Much of this site on a putative pterin-4-alpha-carbinolamine dehydratase from Gulosibacter was helical surface crowded with glutamate, aspartate and arginine, with only scattered nonpolar groups between them. Charged side chains are well served by water, so a binder that covers them has to offer something in return. The binder here was an antibody Fv, numbered sequentially along each chain. Every structure and binding outcome below was computed, and none was measured.

The target sequence: MARISTEEAQRAVPNWRVGEDGLEVDLKAKDFREAFDFLTKIAELAEAQQHHPDFNVRYNRIWLRVMSHDIQGLSDRDIRFAQAAETVIEESGLERS

The starting design: VH: EVQLVESGGGLVQPGGSLRLSCAASGYTFRLYIIHWVRQAPGKGLEWIGGIVPLEDATIFSPKFKGRFTISADTSKNTAYLQMNSLRAEDTAVYYCARAVSLSRIAYWGQGTLVTVSS VL: DIQMTQSPSSLSASVGDRVTITCRASSSELVKNVHWYQQKPGKAPKLLIYSISSLQSGVPSRFSGSRSGTDFTLTISSLQPEDFATYYCQQFHGSMTFGQGTKVEIK

The predicted pose of the binder on its target:
């Protein structure tokens, strides 16, 4: 799997925070149920792609991070996941925080 | 700068076939979905389908599955629309378009005209 | 199978008028997001508004988008001569669909 520069990654996922530690996004739902419903859809995405994010949820606040440990950096898998997750975010209507 | 250039349009008889090309430049081709969208003269926009070049995976509008196929060649930074069993109602301008996400289309080609007529 | 129904199909307005175009989704529970495009004759569509209300870079601030219930709205606050075009809404939920378009003509 080819390594992707942080500059390339940022262009491909302009709404995500891009760093050496991966691609990250922080989101805010209206309540816990909406946050959990969103994470359920993310879980389906992760299983379909066989690429799984780190996440943290505190009531209505969600943090996601995806990275490629096997190459010690960012790869096509991370971009693919983040782009598909963007569609889930758009469809769910969650705010960015 | 991101550029998408369609080619391969033209006049074709009913029942014929045609392959359209979408040559992409100015970005990392494999990382973005390419959509094909058509517009019949005087009509609205109609989505045909898209391809994720990284995964060689396609999604299609149910209307076009079976007659049309979409492919990509990452070594040439080119996507293709293969159209078979063409009919008069397939006469349209065909656009290729690159999404920023799966659905947000910020970059469109100029379009290529396909005319299906005897 | 999600349909996007635009209204009106065409309109005529004067420079300076406030113009409102509405796009209604056949399933309000599935369609949470809509994008808007402008198309001038002989040209490819141009993205104006994404994710209901976000203004695409380079698009004048007289364009805005909003949602009320099942209706998504594109508003041009003060119509300019260069706004003569056809406008399309678009959603994506499993598949992509566009509204049928609204042609805006300048009187």

The heavy-chain loops initially reached from the target's Glu8, Ala12 and Pro14 across to its Asp76, Arg80 and Glu90, while the light chain met the target's Glu90 and Glu91.

Heavy-chain L54F+S103F with light-chain F92R compromised predicted affinity. Heavy-chain Leu54 had rested against the target's Asp76 and Arg80, Ser103 had hydrogen-bonded to its Glu90, and light-chain Phe92 had grazed its Thr87 and Glu91. Phenylalanine cannot replace that hydrogen bond, but the mutant could not be placed reliably, leaving the cause open.

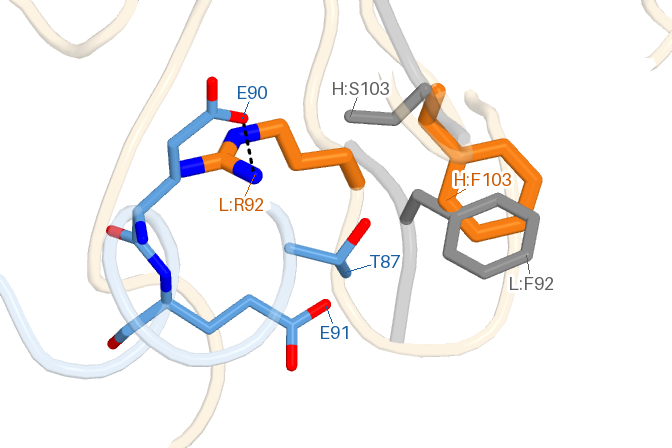
Light-chain F92R and heavy-chain S103F near the target's Thr87, Glu90 and Glu91, with old side chains gray, new ones orange and target residues blue. The close-ups each come from a single predicted structure, whose polar contacts are dashed; the text goes by what most predictions agree on, which may be fewer bonds.

Heavy-chain Y32F+V100T+S101N brought a decline in predicted binding. Tyr32 in CDR-H1 had hydrogen-bonded to the target's backbone at Arg11 and Ala12, while in CDR-H3 Val100 had touched the target's Pro14 and Ser101 had brushed its Glu86 and Glu90. With no dependable model of the new complex, no single mutation could be blamed.

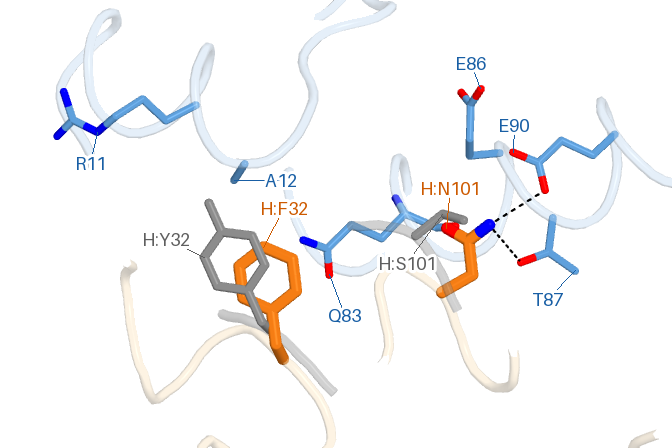
Heavy-chain Y32F and S101N with the target's Arg11, Ala12, Glu86 and Glu90.

The heavy-chain Y32D mutant was a keeper, predicted to bind far better, and became the working design. Aspartate gave up the tyrosine's hydrogen bonds and only skimmed the target's Gln83. However, heavy-chain Arg98 now bonded to the backbone of the target's Arg11, Ile33 met its Gln83, and Leu54 reached its Ile79. Removing tyrosine may have let the loops settle differently, although heavy-chain Ser103 lost its bond to the target's Glu90.

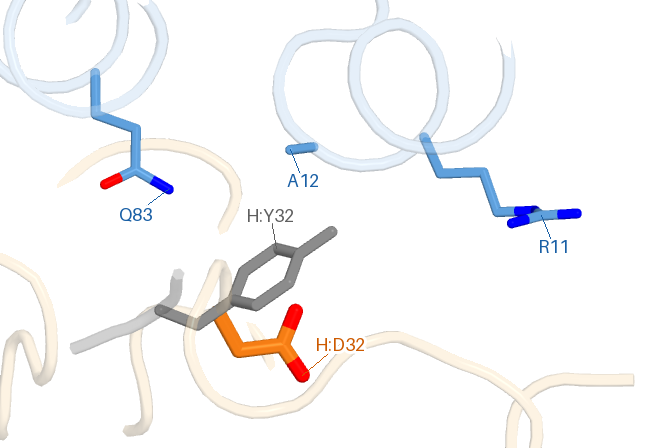
Heavy-chain Y32D with the target's Arg11, Ala12 and Gln83.

After heavy-chain D32F with light-chain V34I+F92W, the binder was expected to bind much more tightly, and all three were carried forward. Heavy-chain Phe32 lay against the target's Arg11 and Ala12, though Arg98 lost its backbone bond. In the light chain, Trp92 kept phenylalanine's contacts with the target's Thr87 and Glu91 and added a hydrogen bond to Glu91, which its ring NH makes possible. Ile34 made no lasting contact. Both rings plausibly helped, but neither was tested alone.

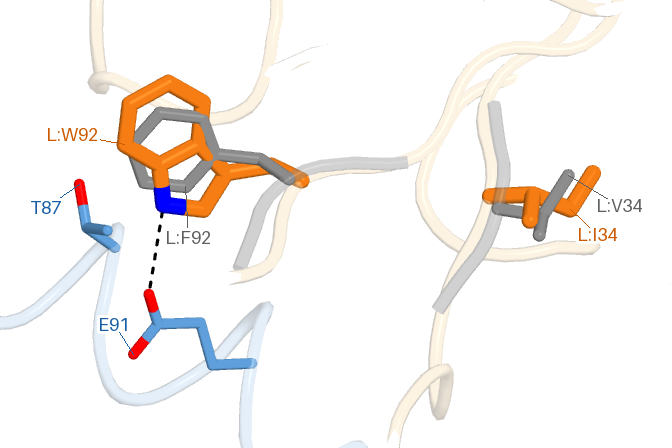
Light-chain F92W and V34I with the target's Thr87 and Glu91.

Heavy-chain P53L+A106D with light-chain S54T boosted predicted affinity and gave the next working design. None of these positions touched the target steadily before or after, so the contacts did not explain the gain.

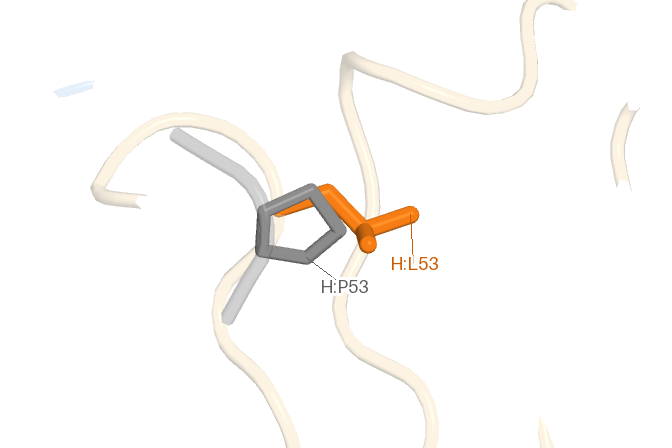
Heavy-chain P53L, with no target residue close enough to draw.

Light-chain L30K+T54N+S95T produced no real shift in predicted binding, and the working design stood. Light-chain Lys30 just reached the target's Glu91 without forming a salt bridge, the other two stayed clear, and light-chain Tyr50 eased away from the target's Asn15.

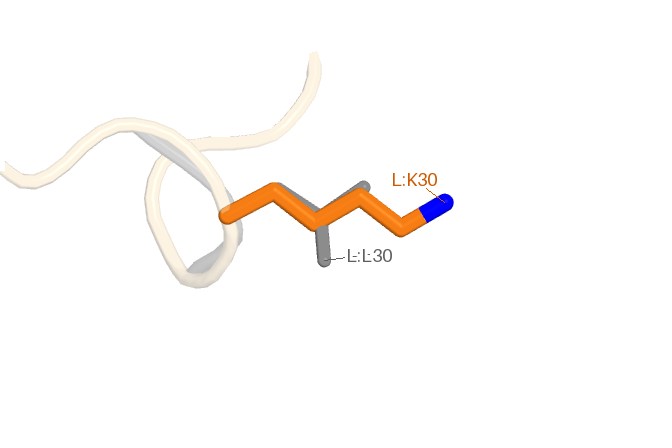
Light-chain L30K, with no target residue close enough to draw.

The mutant combining heavy-chain F32I+L54Q with light-chain G94N was one to drop, predicted to bind far worse. Heavy-chain Ile32 did not hold the target's Arg11 and Ala12, Gln54 no longer covered its Asp76, and light-chain Asn94 lost glycine's faint touch on its Glu91. New hydrogen bonds appeared elsewhere, but apparently did not make up for the lost packing.

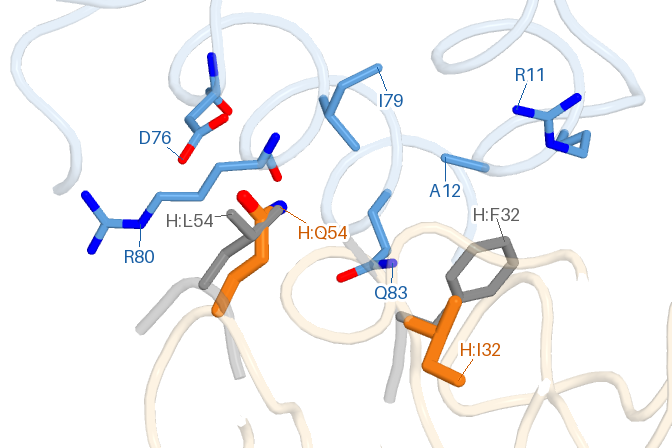
Heavy-chain L54Q and F32I with the target's Arg11, Ala12, Asp76, Ile79 and Arg80.

With heavy-chain F32L+E55K+L102A, the binder was predicted to bind more loosely, and the mutant was set aside. Leu32 kept the target's Ala12 but not its Arg11. Lys55 forfeited glutamate's salt bridge to the target's Arg80 and hydrogen bond to its Gln49, putting like charges side by side. Ala102 preserved the contacts with the target's Thr87, making the other two mutations likelier culprits.

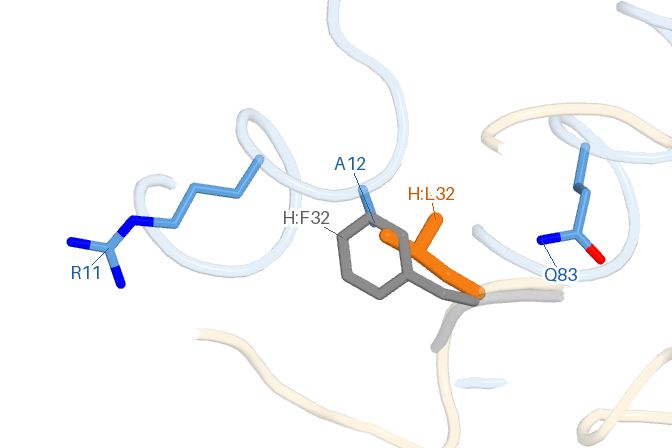
Heavy-chain F32L with the target's Arg11, Ala12 and Gln83.

Heavy-chain R30H+V100D with light-chain N33Y left predicted affinity about level and was not adopted. Heavy-chain His30 swapped a salt bridge with the target's Asp76 for a hydrogen bond, and Asp100 still met its Pro14. Light-chain Tyr33 reached the target's Gly93, its backbone hydrogen bond moving from the target's Glu90 to Leu94, while heavy-chain Leu102 let go of the target's Thr87. Gains and losses may have cancelled.

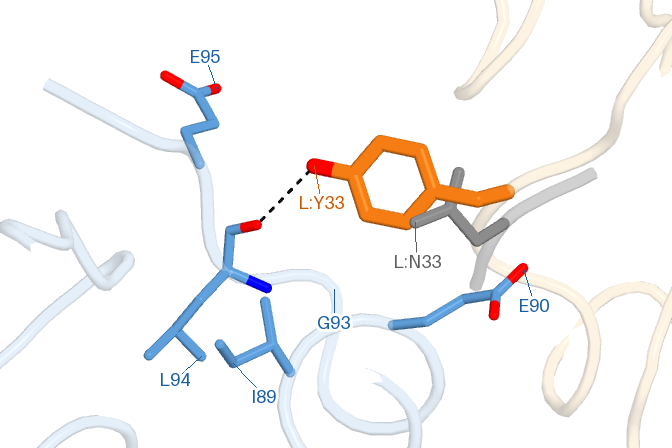
Light-chain N33Y with the target's Glu90, Gly93 and Leu94.

Introducing heavy-chain V100T alone gave no shift in predicted binding, so valine stayed. Threonine has nearly the same branched shape and sat against the target's Pro14 just as valine had, suggesting that this contact tolerated some polarity.

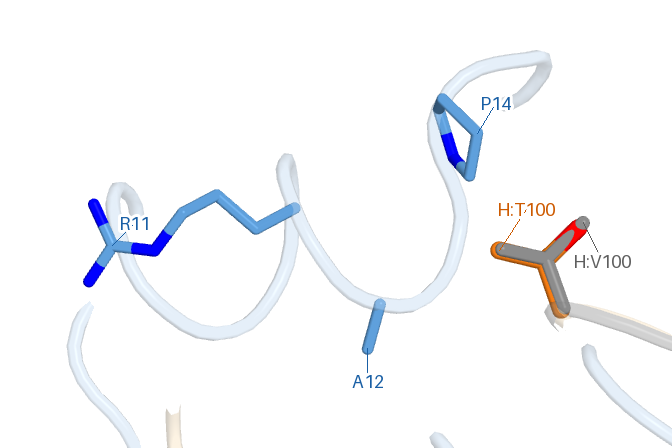
Heavy-chain V100T with the target's Arg11, Ala12 and Pro14.

The heavy-chain F32L+L54R+S103T mutant was a discard, expected to bind far worse. Arg54 gained a salt bridge to the target's Asp76 and Thr103 a hydrogen bond to its Glu90. Yet Arg54 abandoned the target's Ile79, and Leu32 again missed its Arg11. Exposed polar pairs compete with water, and these may have been worth less than the packing they replaced.

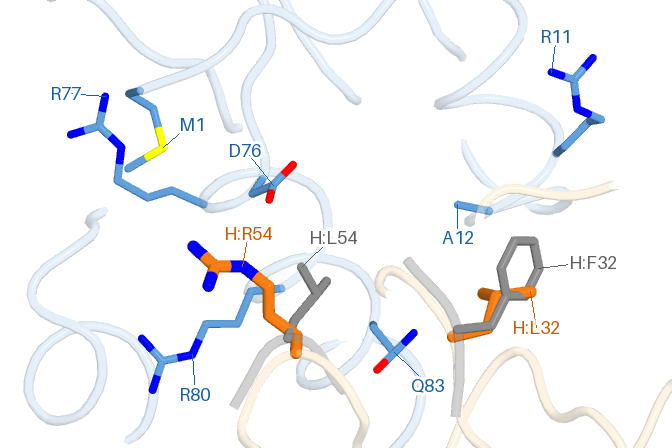
Heavy-chain L54R and F32L with the target's Arg11, Ala12, Asp76 and Arg80.

After light-chain Y50F, the binder was expected to bind as before, and tyrosine was retained. This framework residue lost its hydrogen bond to the target's Asn15, but the ring stayed in contact. The hydroxyl appeared dispensable.

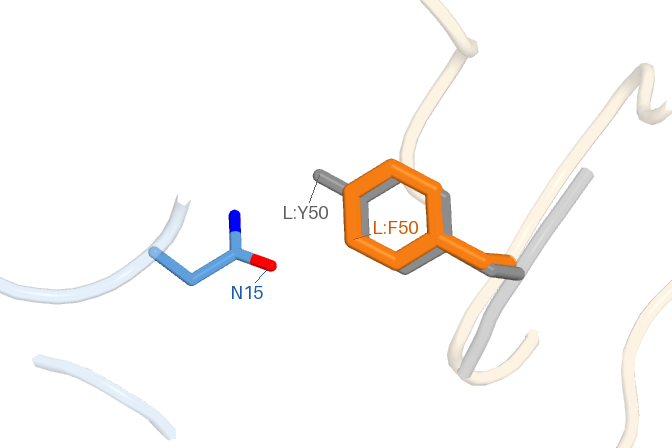
Light-chain Y50F with the target's Asn15.

Heavy-chain R30K+F32S with light-chain K32R compromised predicted affinity and went no further. Heavy-chain Lys30 maintained the salt bridge to the target's Asp76, but little Ser32 left its Arg11 and Ala12 uncovered. Light-chain Arg32 held the target's Ser92 and lost its Glu91. Either loss could have contributed.

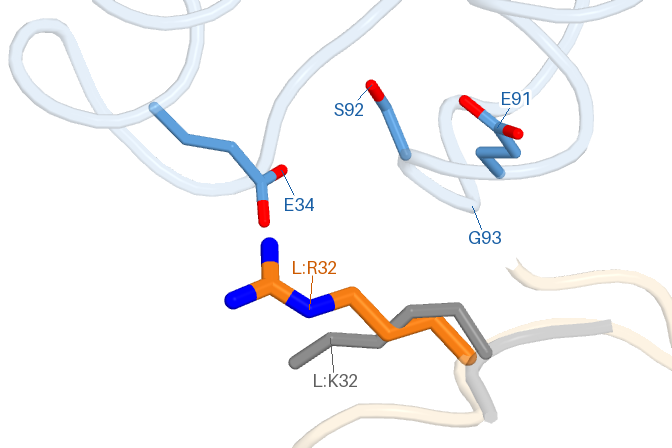
Light-chain K32R with the target's Glu91, Ser92 and Gly93.

Heavy-chain F32D+V52I+S103R brought a steep decline in predicted binding and was rejected. Asp32 made no sustained target contact, and Ile52, like valine, only grazed the target's Gln83. Arg103 loosened serine's contact with the target's Glu90 and formed no salt bridge, despite the opposite charges. Aspartate's earlier success had been against tyrosine, and need not have held against phenylalanine in this altered background.

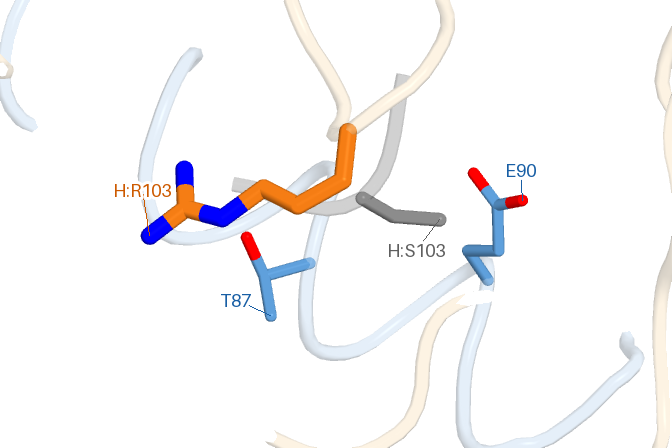
Heavy-chain S103R with the target's Thr87 and Glu90.

The heavy-chain R30Y mutant showed no predicted gain or loss, so arginine remained. Tyrosine replaced the salt bridge to the target's Asp76 with a hydrogen bond and close packing, while heavy-chain Leu54 slipped off that aspartate. As with histidine, a neutral hydrogen-bonding partner seemed sufficient.

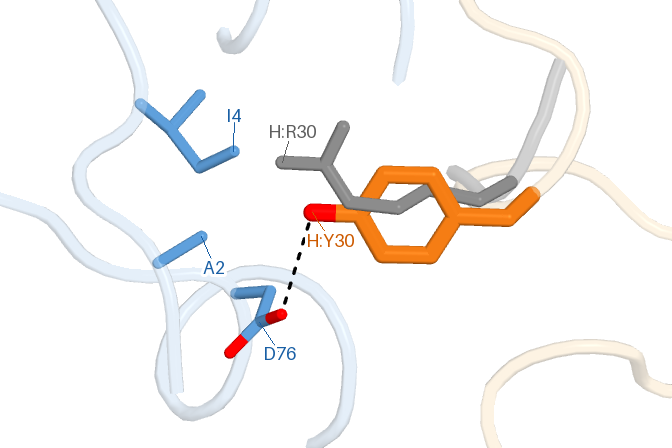
Heavy-chain R30Y with the target's Ala2, Ile4 and Asp76.

After heavy-chain L31R+V100W+S101R, the binder was predicted to bind far more loosely, and the working design was kept. Leu31 had nestled among the target's Ile4, Ala12 and Ile79, Val100 had met its Pro14, and Ser101 had hydrogen-bonded to its Glu90. Extra bulk, and a charge in that nonpolar patch, could have disrupted the fit, but the mutant's placement was too uncertain to tell.

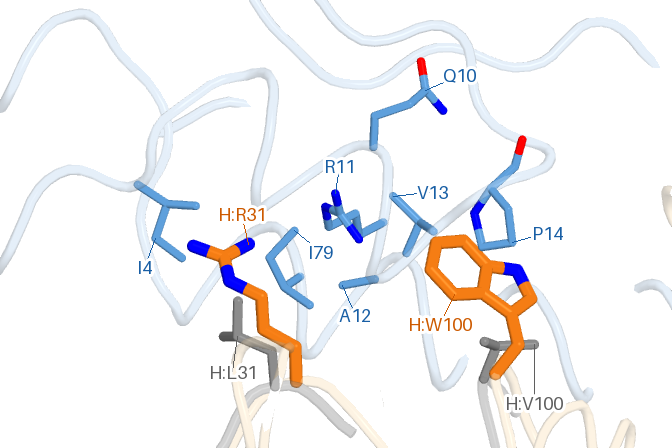
Heavy-chain L31R and V100W, laid onto the earlier design's pose, with the target's Ile4, Ala12, Pro14 and Ile79.

Light-chain T54N neither raised nor lowered predicted affinity appreciably and was not taken up. Neither side chain at this CDR-L2 position engaged the target, and light-chain Lys32 picked up a contact with the target's Gly93 to no evident benefit.

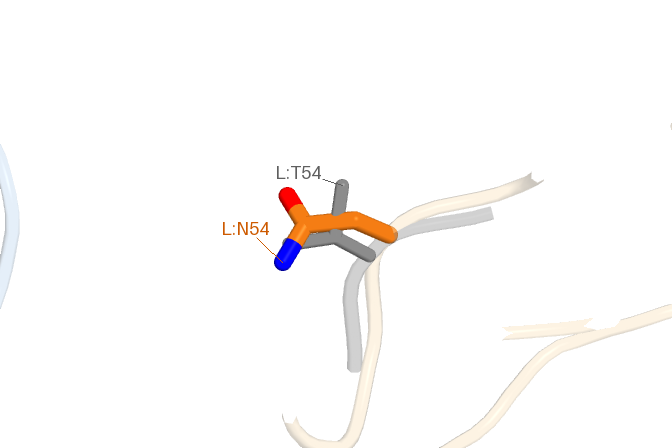
Light-chain T54N, with no target residue close enough to draw.

The best design overall carried heavy-chain Y32F+P53L+A106D and light-chain V34I+S54T+F92W. It was predicted to bind far better than the start, with a confidently modelled interface.

Its sequence: VH: EVQLVESGGGLVQPGGSLRLSCAASGYTFRLFIIHWVRQAPGKGLEWIGGIVLLEDATIFSPKFKGRFTISADTSKNTAYLQMNSLRAEDTAVYYCARAVSLSRIDYWGQGTLVTVSS VL: DIQMTQSPSSLSASVGDRVTITCRASSSELVKNIHWYQQKPGKAPKLLIYSISTLQSGVPSRFSGSRSGTDFTLTISSLQPEDFATYYCQQWHGSMTFGQGTKVEIK

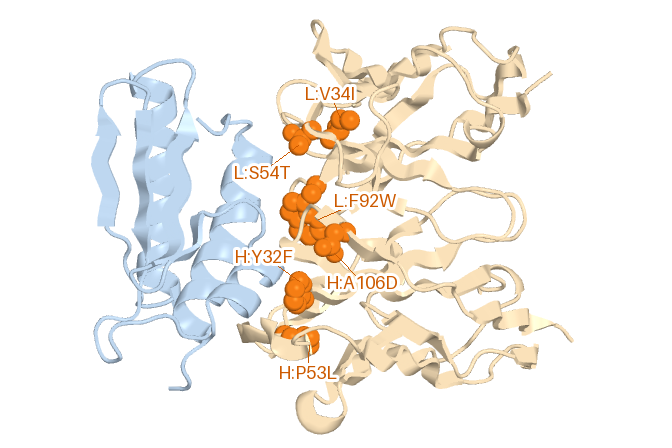
The whole final complex, with the target pale blue, the binder pale orange and side chains that differ from the start as orange spheres.

The predictions favored nonpolar packing ringed by well-placed polar partners. In the heavy chain, that meant leucine at 31 against the target's Ile4, Ala12 and Ile79, phenylalanine at 32 across its Arg11 and Ala12, and leucine at 54 over its Ile79 and Arg80. Around them, heavy-chain Glu55 paired with the target's Arg80, Arg104 paired with its Glu86 and Glu90, and small serines at 101 and 103 sat beside its Glu90. Light-chain Trp92 offered the target's Glu91 both a ring and a hydrogen bond. Most of these preferences came from combined mutations or modelled contacts alone, so they remained inferences.

Single mutations showed latitude elsewhere: heavy-chain 30 accepted tyrosine, heavy-chain 100 threonine, and light-chain 50 phenylalanine. The predictions argued against replacing heavy-chain Phe32 with smaller side chains, reversing the charge at heavy-chain 55, crowding CDR-H3 with bulky residues, or trading a well-seated leucine for a polar side chain, even one that made a salt bridge.